Designing a minibinder against a VRR-NUC domain-containing protein

Target sequence: MAIKTEAGEQEAVIQFCEYSGIDVIHIVNEGKRSARYGAELKRLGMRKGFPDLFVPIAKNGYHGLFIELKRDITSKPTKEQLTWIAKLNNAGYYATVCYGADAAIREIKNYFKENR

Starting binder sequence: MSIITVLLRQLRRLRREMGISEDSPQYQEFKRDLEKLEALARANDDDDDDLDDEAIDLYMALMAEITEFIEERRRR

A model of the two together, with the target as the first chain:
Amino acid sequence: MAIKTEAGEQEAVIQFCEYSGIDVIHIVNEGKRSARYGAELKRLGMRKGFPDLFVPIAKNGYHGLFIELKRDITSKPTKEQLTWIAKLNNAGYYATVCYGADAAIREIKNYFKENR
Amino acid sequence: MSIITVLLRQLRRLRREMGISEDSPQYQEFKRDLEKLEALARANDDDDDDLDDEAIDLYMALMAEITEFIEERRRR
Repeated sequence: MAIKTEAGEQEAVIQFCEYSGIDVIHIVNEGKRSARYGAELKRLGMRKGFPDLFVPIAKNGYHGLFIELKRDITSKPTKEQLTWIAKLNNAGYYATVCYGADAAIREIKNYFKENR
Repeated sequence: MSIITVLLRQLRRLRREMGISEDSPQYQEFKRDLEKLEALARANDDDDDDLDDEAIDLYMALMAEITEFIEERRRR
């Protein structure tokens, strides 16, 4: 049984999207860096807590889908992450937190279902 | 719309999509936690930036309950 990691779960989501012909973009906001380099990235527009995954396809009245992906329920989302989720929803995007690849894939499938 | 209100809307949508039985222990636990988060939303009526650790913990518990239901259903 493989040990679940956030990176492994994210890779599974990316592979699902590739198999399904769904465009998905990993928005890189994490990684070890010096304080000076971090400050430079902030000046260039990097924002703490912005969601990891973006599906740039409008559907069912939403402008696109954002997913903050967590390995599992032991990974507590930060206030910054939940604030971005709320801001994005208020701006007309579908944005949510997903615990694990299976939940994320379910949300992506639901996003593309036709509304009635 | 406040942060907590947006999160509550997402949780209610997920519950509806899951079709959890109102008689099940999973629904009763979910309902109890959801009511706590709703109470917090009412108590924090003036600032979207005031999301505290208690609200985050309740959100996590609710998402765990949904995730558990999904995993249980897949095994059947």

The site on the target comprised a loop (Ile73 to Pro77), a helix (Lys79 to Asn90), a strand (Tyr94 to Tyr99) and a second helix bearing Arg106 and Glu107. The binder met it mainly with helices 1 and 3. Every structure and binding outcome here was computed, not measured. Edits were always to the binder, and each variant was built on the incumbent, the best design so far.

The first variant changed leucine 7 to alanine and arginine 74 to lysine. Leu7 had rested on the target's Leu82, and Arg74 had formed a salt bridge with its Asp102. Computationally, this binder bound less well than the incumbent. No reliable pose emerged, and either shortened side chain could have been responsible.

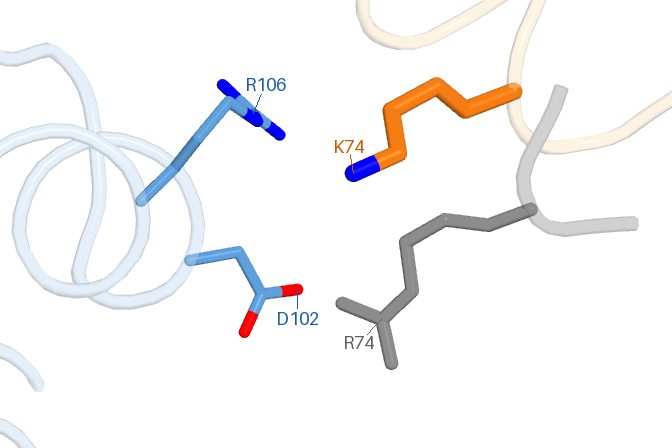
Arginine 74 to lysine near target Asp102 and Arg106, with the old side chain gray, the new one orange and target residues blue. Throughout, dashed lines are the polar contacts of just the one model drawn; the text counts only contacts that most of the models share.

Next, leucine 7 to tyrosine alone altered that contact with the target's Leu82. Should it be adopted, the prediction ran, the target would be held more weakly. The pose was uncertain, but the larger, polar-tipped ring may have fitted this hydrophobic spot poorly.

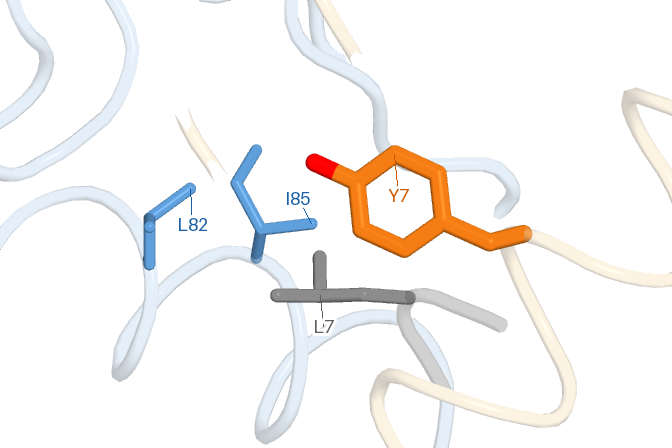
Leucine 7 to tyrosine, laid onto the earlier pose, with target Leu82 and Ile85.

Valine 6 to tryptophan, aspartate 57 to glutamate and alanine 64 to tryptophan came together. Val6 had lain against the target's Ala86 and Asn89, Asp57 had paired with its Lys76, and Ala64 had met its Ile73. If these edits were made, binding would probably be compromised. The binder could not be placed with confidence, perhaps because the tryptophans crowded the interface.

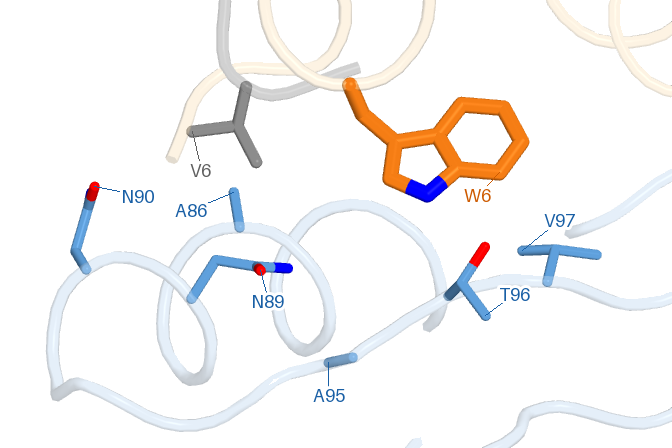
Valine 6 to tryptophan, laid onto the earlier pose, near target Ala86, Asn89 and Asn90.

Glutamate 17 to isoleucine replaced a hydrogen-bond partner of the target's Asn110. The predicted call for binding was flat. Isoleucine leaned on Asn110 instead, and binder Met1 lost its backbone hydrogen bond to the target's Asn90, so neither bond seemed essential.

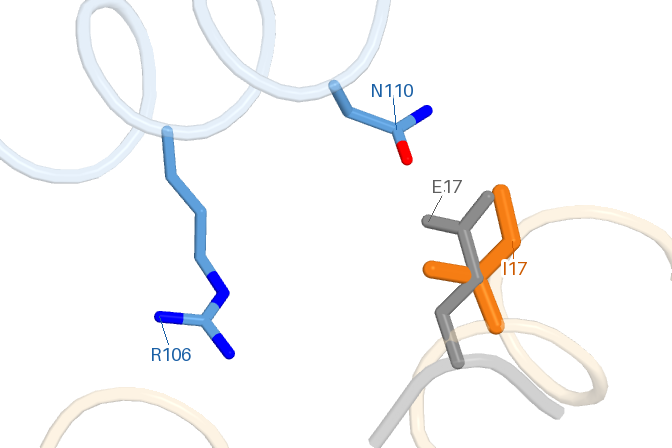
Glutamate 17 to isoleucine with target Arg106 and Asn110.

Methionine 18 to isoleucine accompanied tyrosine 59 to histidine. Met18 had grazed the target's Arg106, and Tyr59 had packed against its Leu82. The pair was worth a look because it left predicted binding about the same. Ile18 made no lasting contact, and His59 only brushed the target's Pro77, Leu82 and Tyr99, suggesting that a smaller ring sufficed.

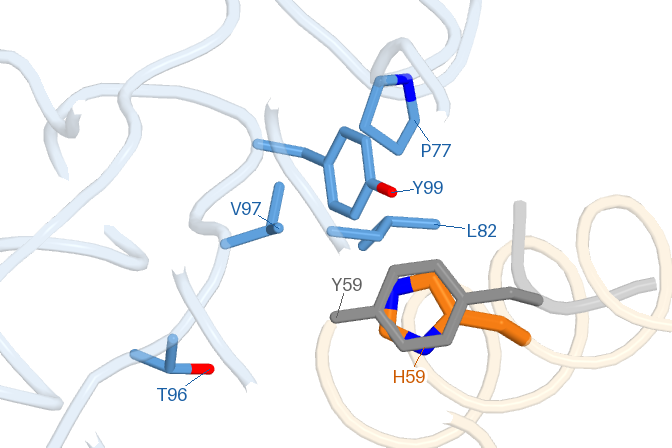
Tyrosine 59 to histidine with target Pro77, Leu82 and Tyr99.

Glutamine 10 to lysine came with leucine 51 to aspartate. Gln10 had hydrogen-bonded to the target's Asn89, while Leu51, in a binder loop, had covered its Lys79 and Leu82. In the computation, this variant compared unfavorably with the incumbent. It had no dependable pose, and either new charge might have been costly to bury.

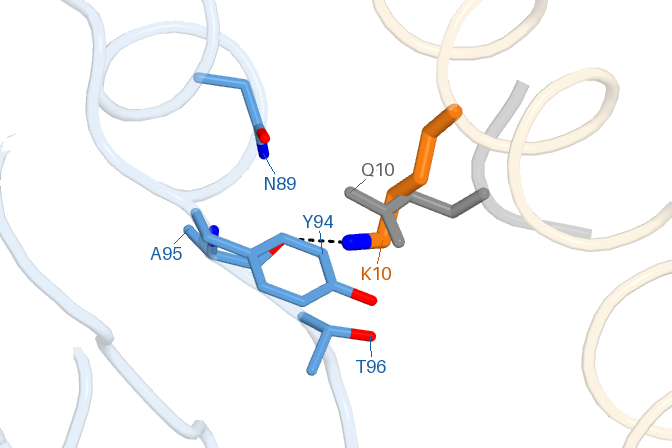
Glutamine 10 to lysine with target Asn89, Tyr94, Ala95 and Thr96.

Leucine 14 to isoleucine changed a residue that just reached the target's Glu107. With it, the target was expected to be held about equally tightly. Isoleucine kept the same glancing contact, as might be expected of a conservative swap.

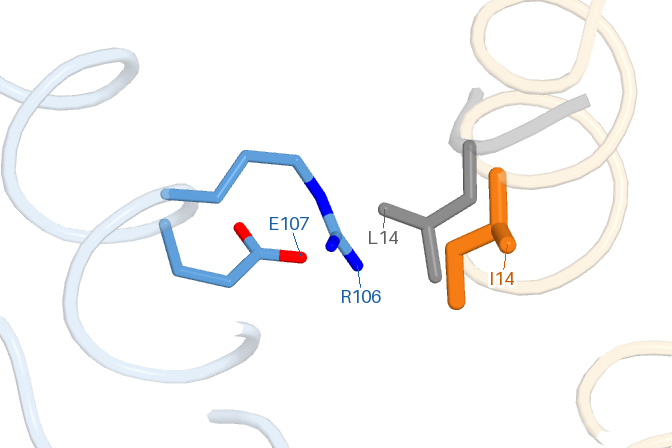
Leucine 14 to isoleucine with target Arg106 and Glu107.

Isoleucine 3 to alanine joined glutamate 17 to isoleucine. Ile3 had sat on the target's Thr83 and Ala86, and Glu17 had bonded to its Asn110. If both were made, binding would probably be little changed. The pose shifted, with Ala3 retaining Ala86 and Ile17 skimming the target's Arg106. Binder Arg13 traded the target's Tyr62 and Tyr94 for a salt bridge with Glu107, while binder Gln10 and Tyr59 gained hydrogen bonds to the strand, so gains may have offset losses.

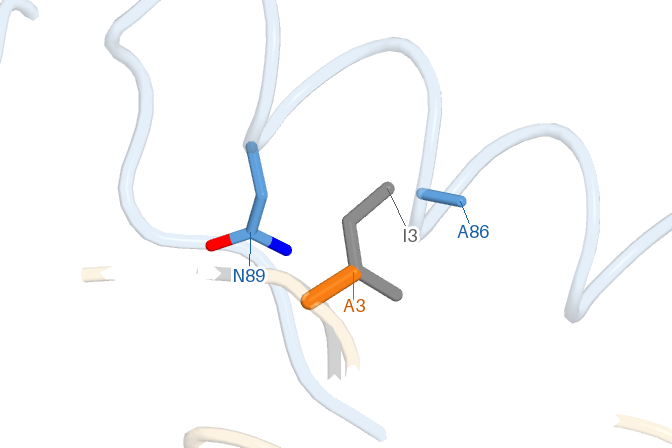
Isoleucine 3 to alanine, with the old binder laid onto the new pose, near target Ala86 and Asn89.

Glutamine 10 to histidine, tyrosine 59 to histidine and arginine 74 to glutamate altered contacts with the target's Asn89, Leu82 and Asp102, respectively. The computed verdict on binding was level. His10 lay against Asn89 and Thr96 and hydrogen-bonded to the target's Ala95 backbone, His59 kept Leu82, and Glu74 grazed the target's Arg106. The Asp102 salt bridge appeared dispensable in this combination.

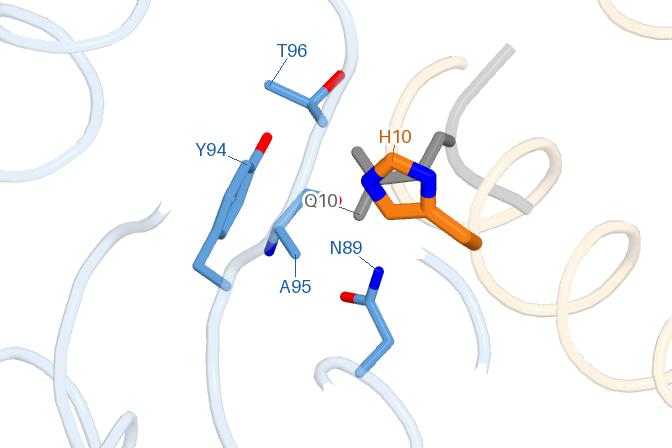
Glutamine 10 to histidine with target Asn89, Ala95 and Thr96.

Methionine 1 to tyrosine, leucine 7 to tyrosine and methionine 18 to aspartate changed residues touching the target's Asn90, Leu82 and, faintly, Arg106. The set merited attention because it impaired predicted binding. No trustworthy pose resulted. Tyr7 had already hurt alone and could have accounted for this.

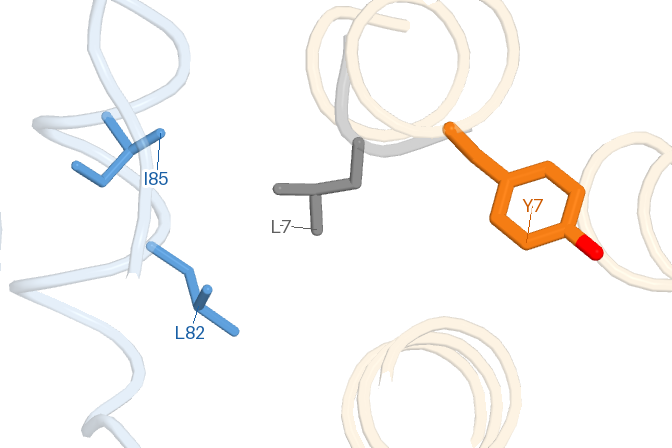
Leucine 7 to tyrosine with target Leu82 and Ile85.

Aspartate 49 to glutamate, isoleucine 56 to glutamine and methionine 63 to glutamine followed. Asp49 had made a backbone hydrogen bond with the target's Lys79, Ile56 had lain on its Lys76 and Lys79, and Met63 on its Tyr99. Computationally, this binder bound worse than the incumbent. Its placement was unresolved, but the polar glutamines plausibly weakened hydrophobic packing along helix 3.

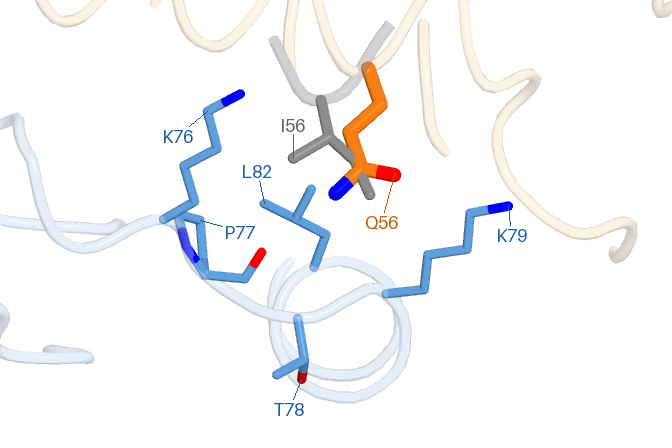
Isoleucine 56 to glutamine with target Lys76, Lys79 and Leu82.

Methionine 18 to aspartate and arginine 74 to lysine revisited the light touch on the target's Arg106 and the bridge to its Asp102. Should both be adopted, the modelled hold on the target would loosen. Without a credible pose or a test of either edit alone, the cause stayed open.

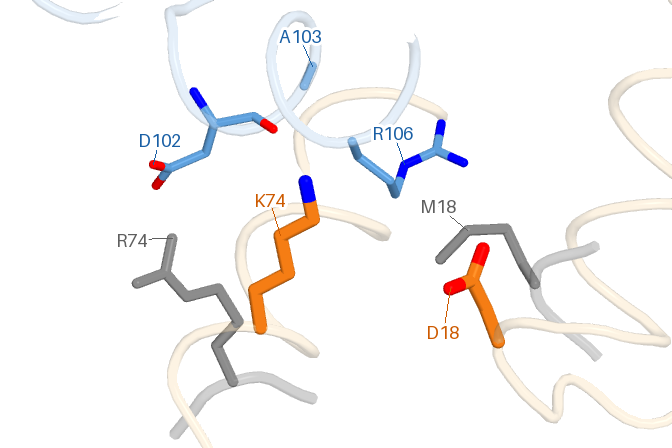
Arginine 74 to lysine and methionine 18 to aspartate, laid onto the earlier pose, near target Asp102 and Arg106.

Methionine 18 to asparagine and tyrosine 59 to glutamine changed the residues beside the target's Arg106 and Leu82. If they were made, binding would probably suffer. The pose was again doubtful. Since histidine had been tolerated at 59, losing the ring may have mattered, though Asn18 could equally have been the cause.

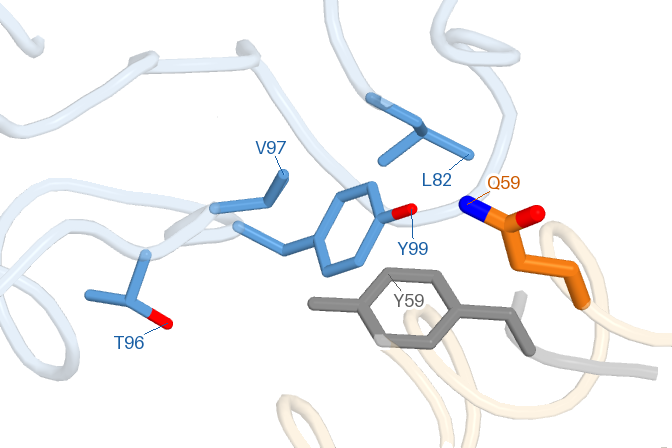
Tyrosine 59 to glutamine, laid onto the earlier pose, with target Leu82 and Tyr99.

Methionine 18 to tyrosine came with isoleucine 70 to alanine. Met18 had skimmed the target's Arg106, and Ile70 had pressed against it. The call for predicted binding was up, and this variant became the incumbent. Tyr18 packed against Arg106 and hydrogen-bonded to the target's Glu107, while Ala70 kept only slight contact. Binder contacts with the target's Asn89, Asn90 and Asp102 were lost. A ring suits arginine's flat charged group, and alanine may have made room, but neither edit was isolated.

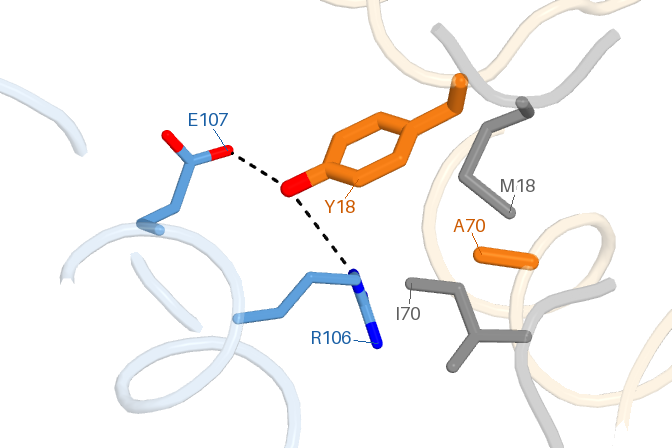
Methionine 18 to tyrosine and isoleucine 70 to alanine with target Arg106 and Glu107.

Glutamine 10 to lysine was then tried alone. In this incumbent, Gln10 hydrogen-bonded to the target's Thr96 and Ala95 backbone. The edit was instructive because it severely impaired predicted binding. No convincing pose remained. Glutamine and histidine can both donate and accept hydrogen bonds, whereas the long, charged lysine only donates, which probably suited the strand poorly.

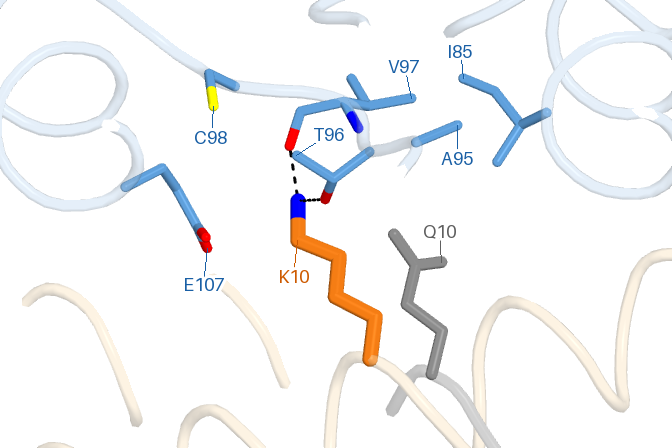
Glutamine 10 to lysine with target Ala95, Thr96 and Val97.

Methionine 60 to tryptophan changed a helix 3 residue lying along the target's loop from Thr74 to Pro77. Computationally, this binder bound far better than the incumbent and replaced it. Trp60 kept that packing and added a hydrogen bond to the target's Ile73 backbone, while binder Leu7 regained the target's Leu82. The broad indole probably covered the loop more fully while supplying a donor that methionine lacked.

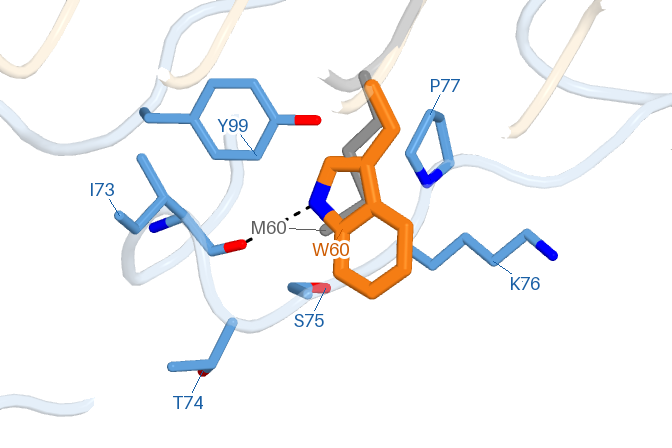
Methionine 60 to tryptophan with target Ile73 to Pro77 and Tyr99.

Methionine 1 to proline, aspartate 52 to serine and arginine 74 to glutamate came together. Met1 had brushed the target's Asn90, and Asp52 had no regular partner. Arg74 once more bridged to the target's Asp102 but sat near its like-charged Arg106. Should these edits be adopted, the target would be held more tightly by prediction, so they were kept. Pro1 settled on Asn90, Ser52 stayed clear, and Glu74 formed a salt bridge with Arg106. Binder Val6 gained Asn90, and Leu7 moved from the target's Leu82 to Ala86. Turning repulsion into attraction may have helped, though Glu74 had appeared in a neutral variant earlier and was never isolated.

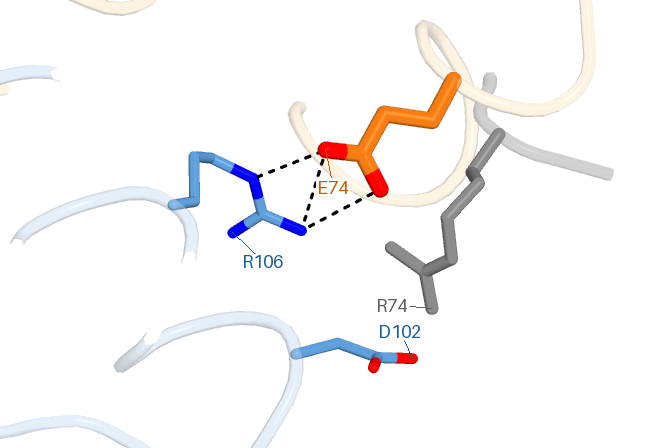
Arginine 74 to glutamate with target Asp102 and Arg106.

That variant was the overall best, with a confidently modelled interface and far better predicted binding than the start. It carried Pro1, Tyr18, Ser52, Trp60, Ala70 and Glu74.

Final binder sequence: PSIITVLLRQLRRLRREYGISEDSPQYQEFKRDLEKLEALARANDDDDDDLSDEAIDLYWALMAEITEFAEERERR

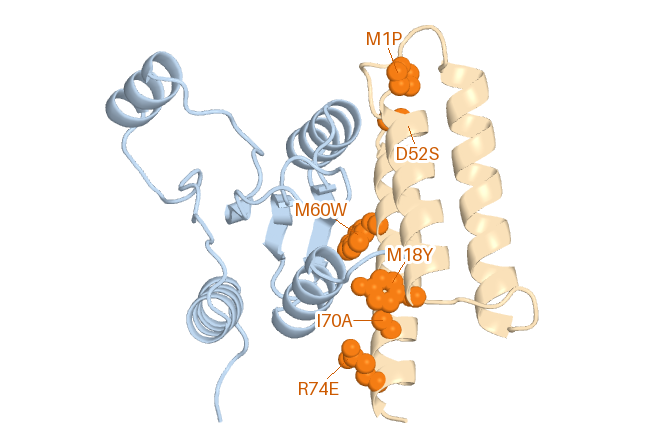
The final complex, target pale blue and binder pale orange, with side chains that differ from the start as orange spheres.

The predictions favored, most clearly, tryptophan at binder position 60 against the target's loop, and a neutral hydrogen-bonding residue such as glutamine at 10 against its strand. Around the target's Arg106 they favored Tyr18, Ala70 and Glu74, each supported only in combination. The best design also kept hydrophobic side chains at 7, 51, 56 and 63, a ring at 59, and Asp57 facing the target's Lys76. The predictions argued against lysine at 10 and tyrosine at 7. More tentatively, they disfavored tryptophan at 6 or 64, lysine at 74, small polar residues at 18, and polar replacements in the hydrophobic core of the interface.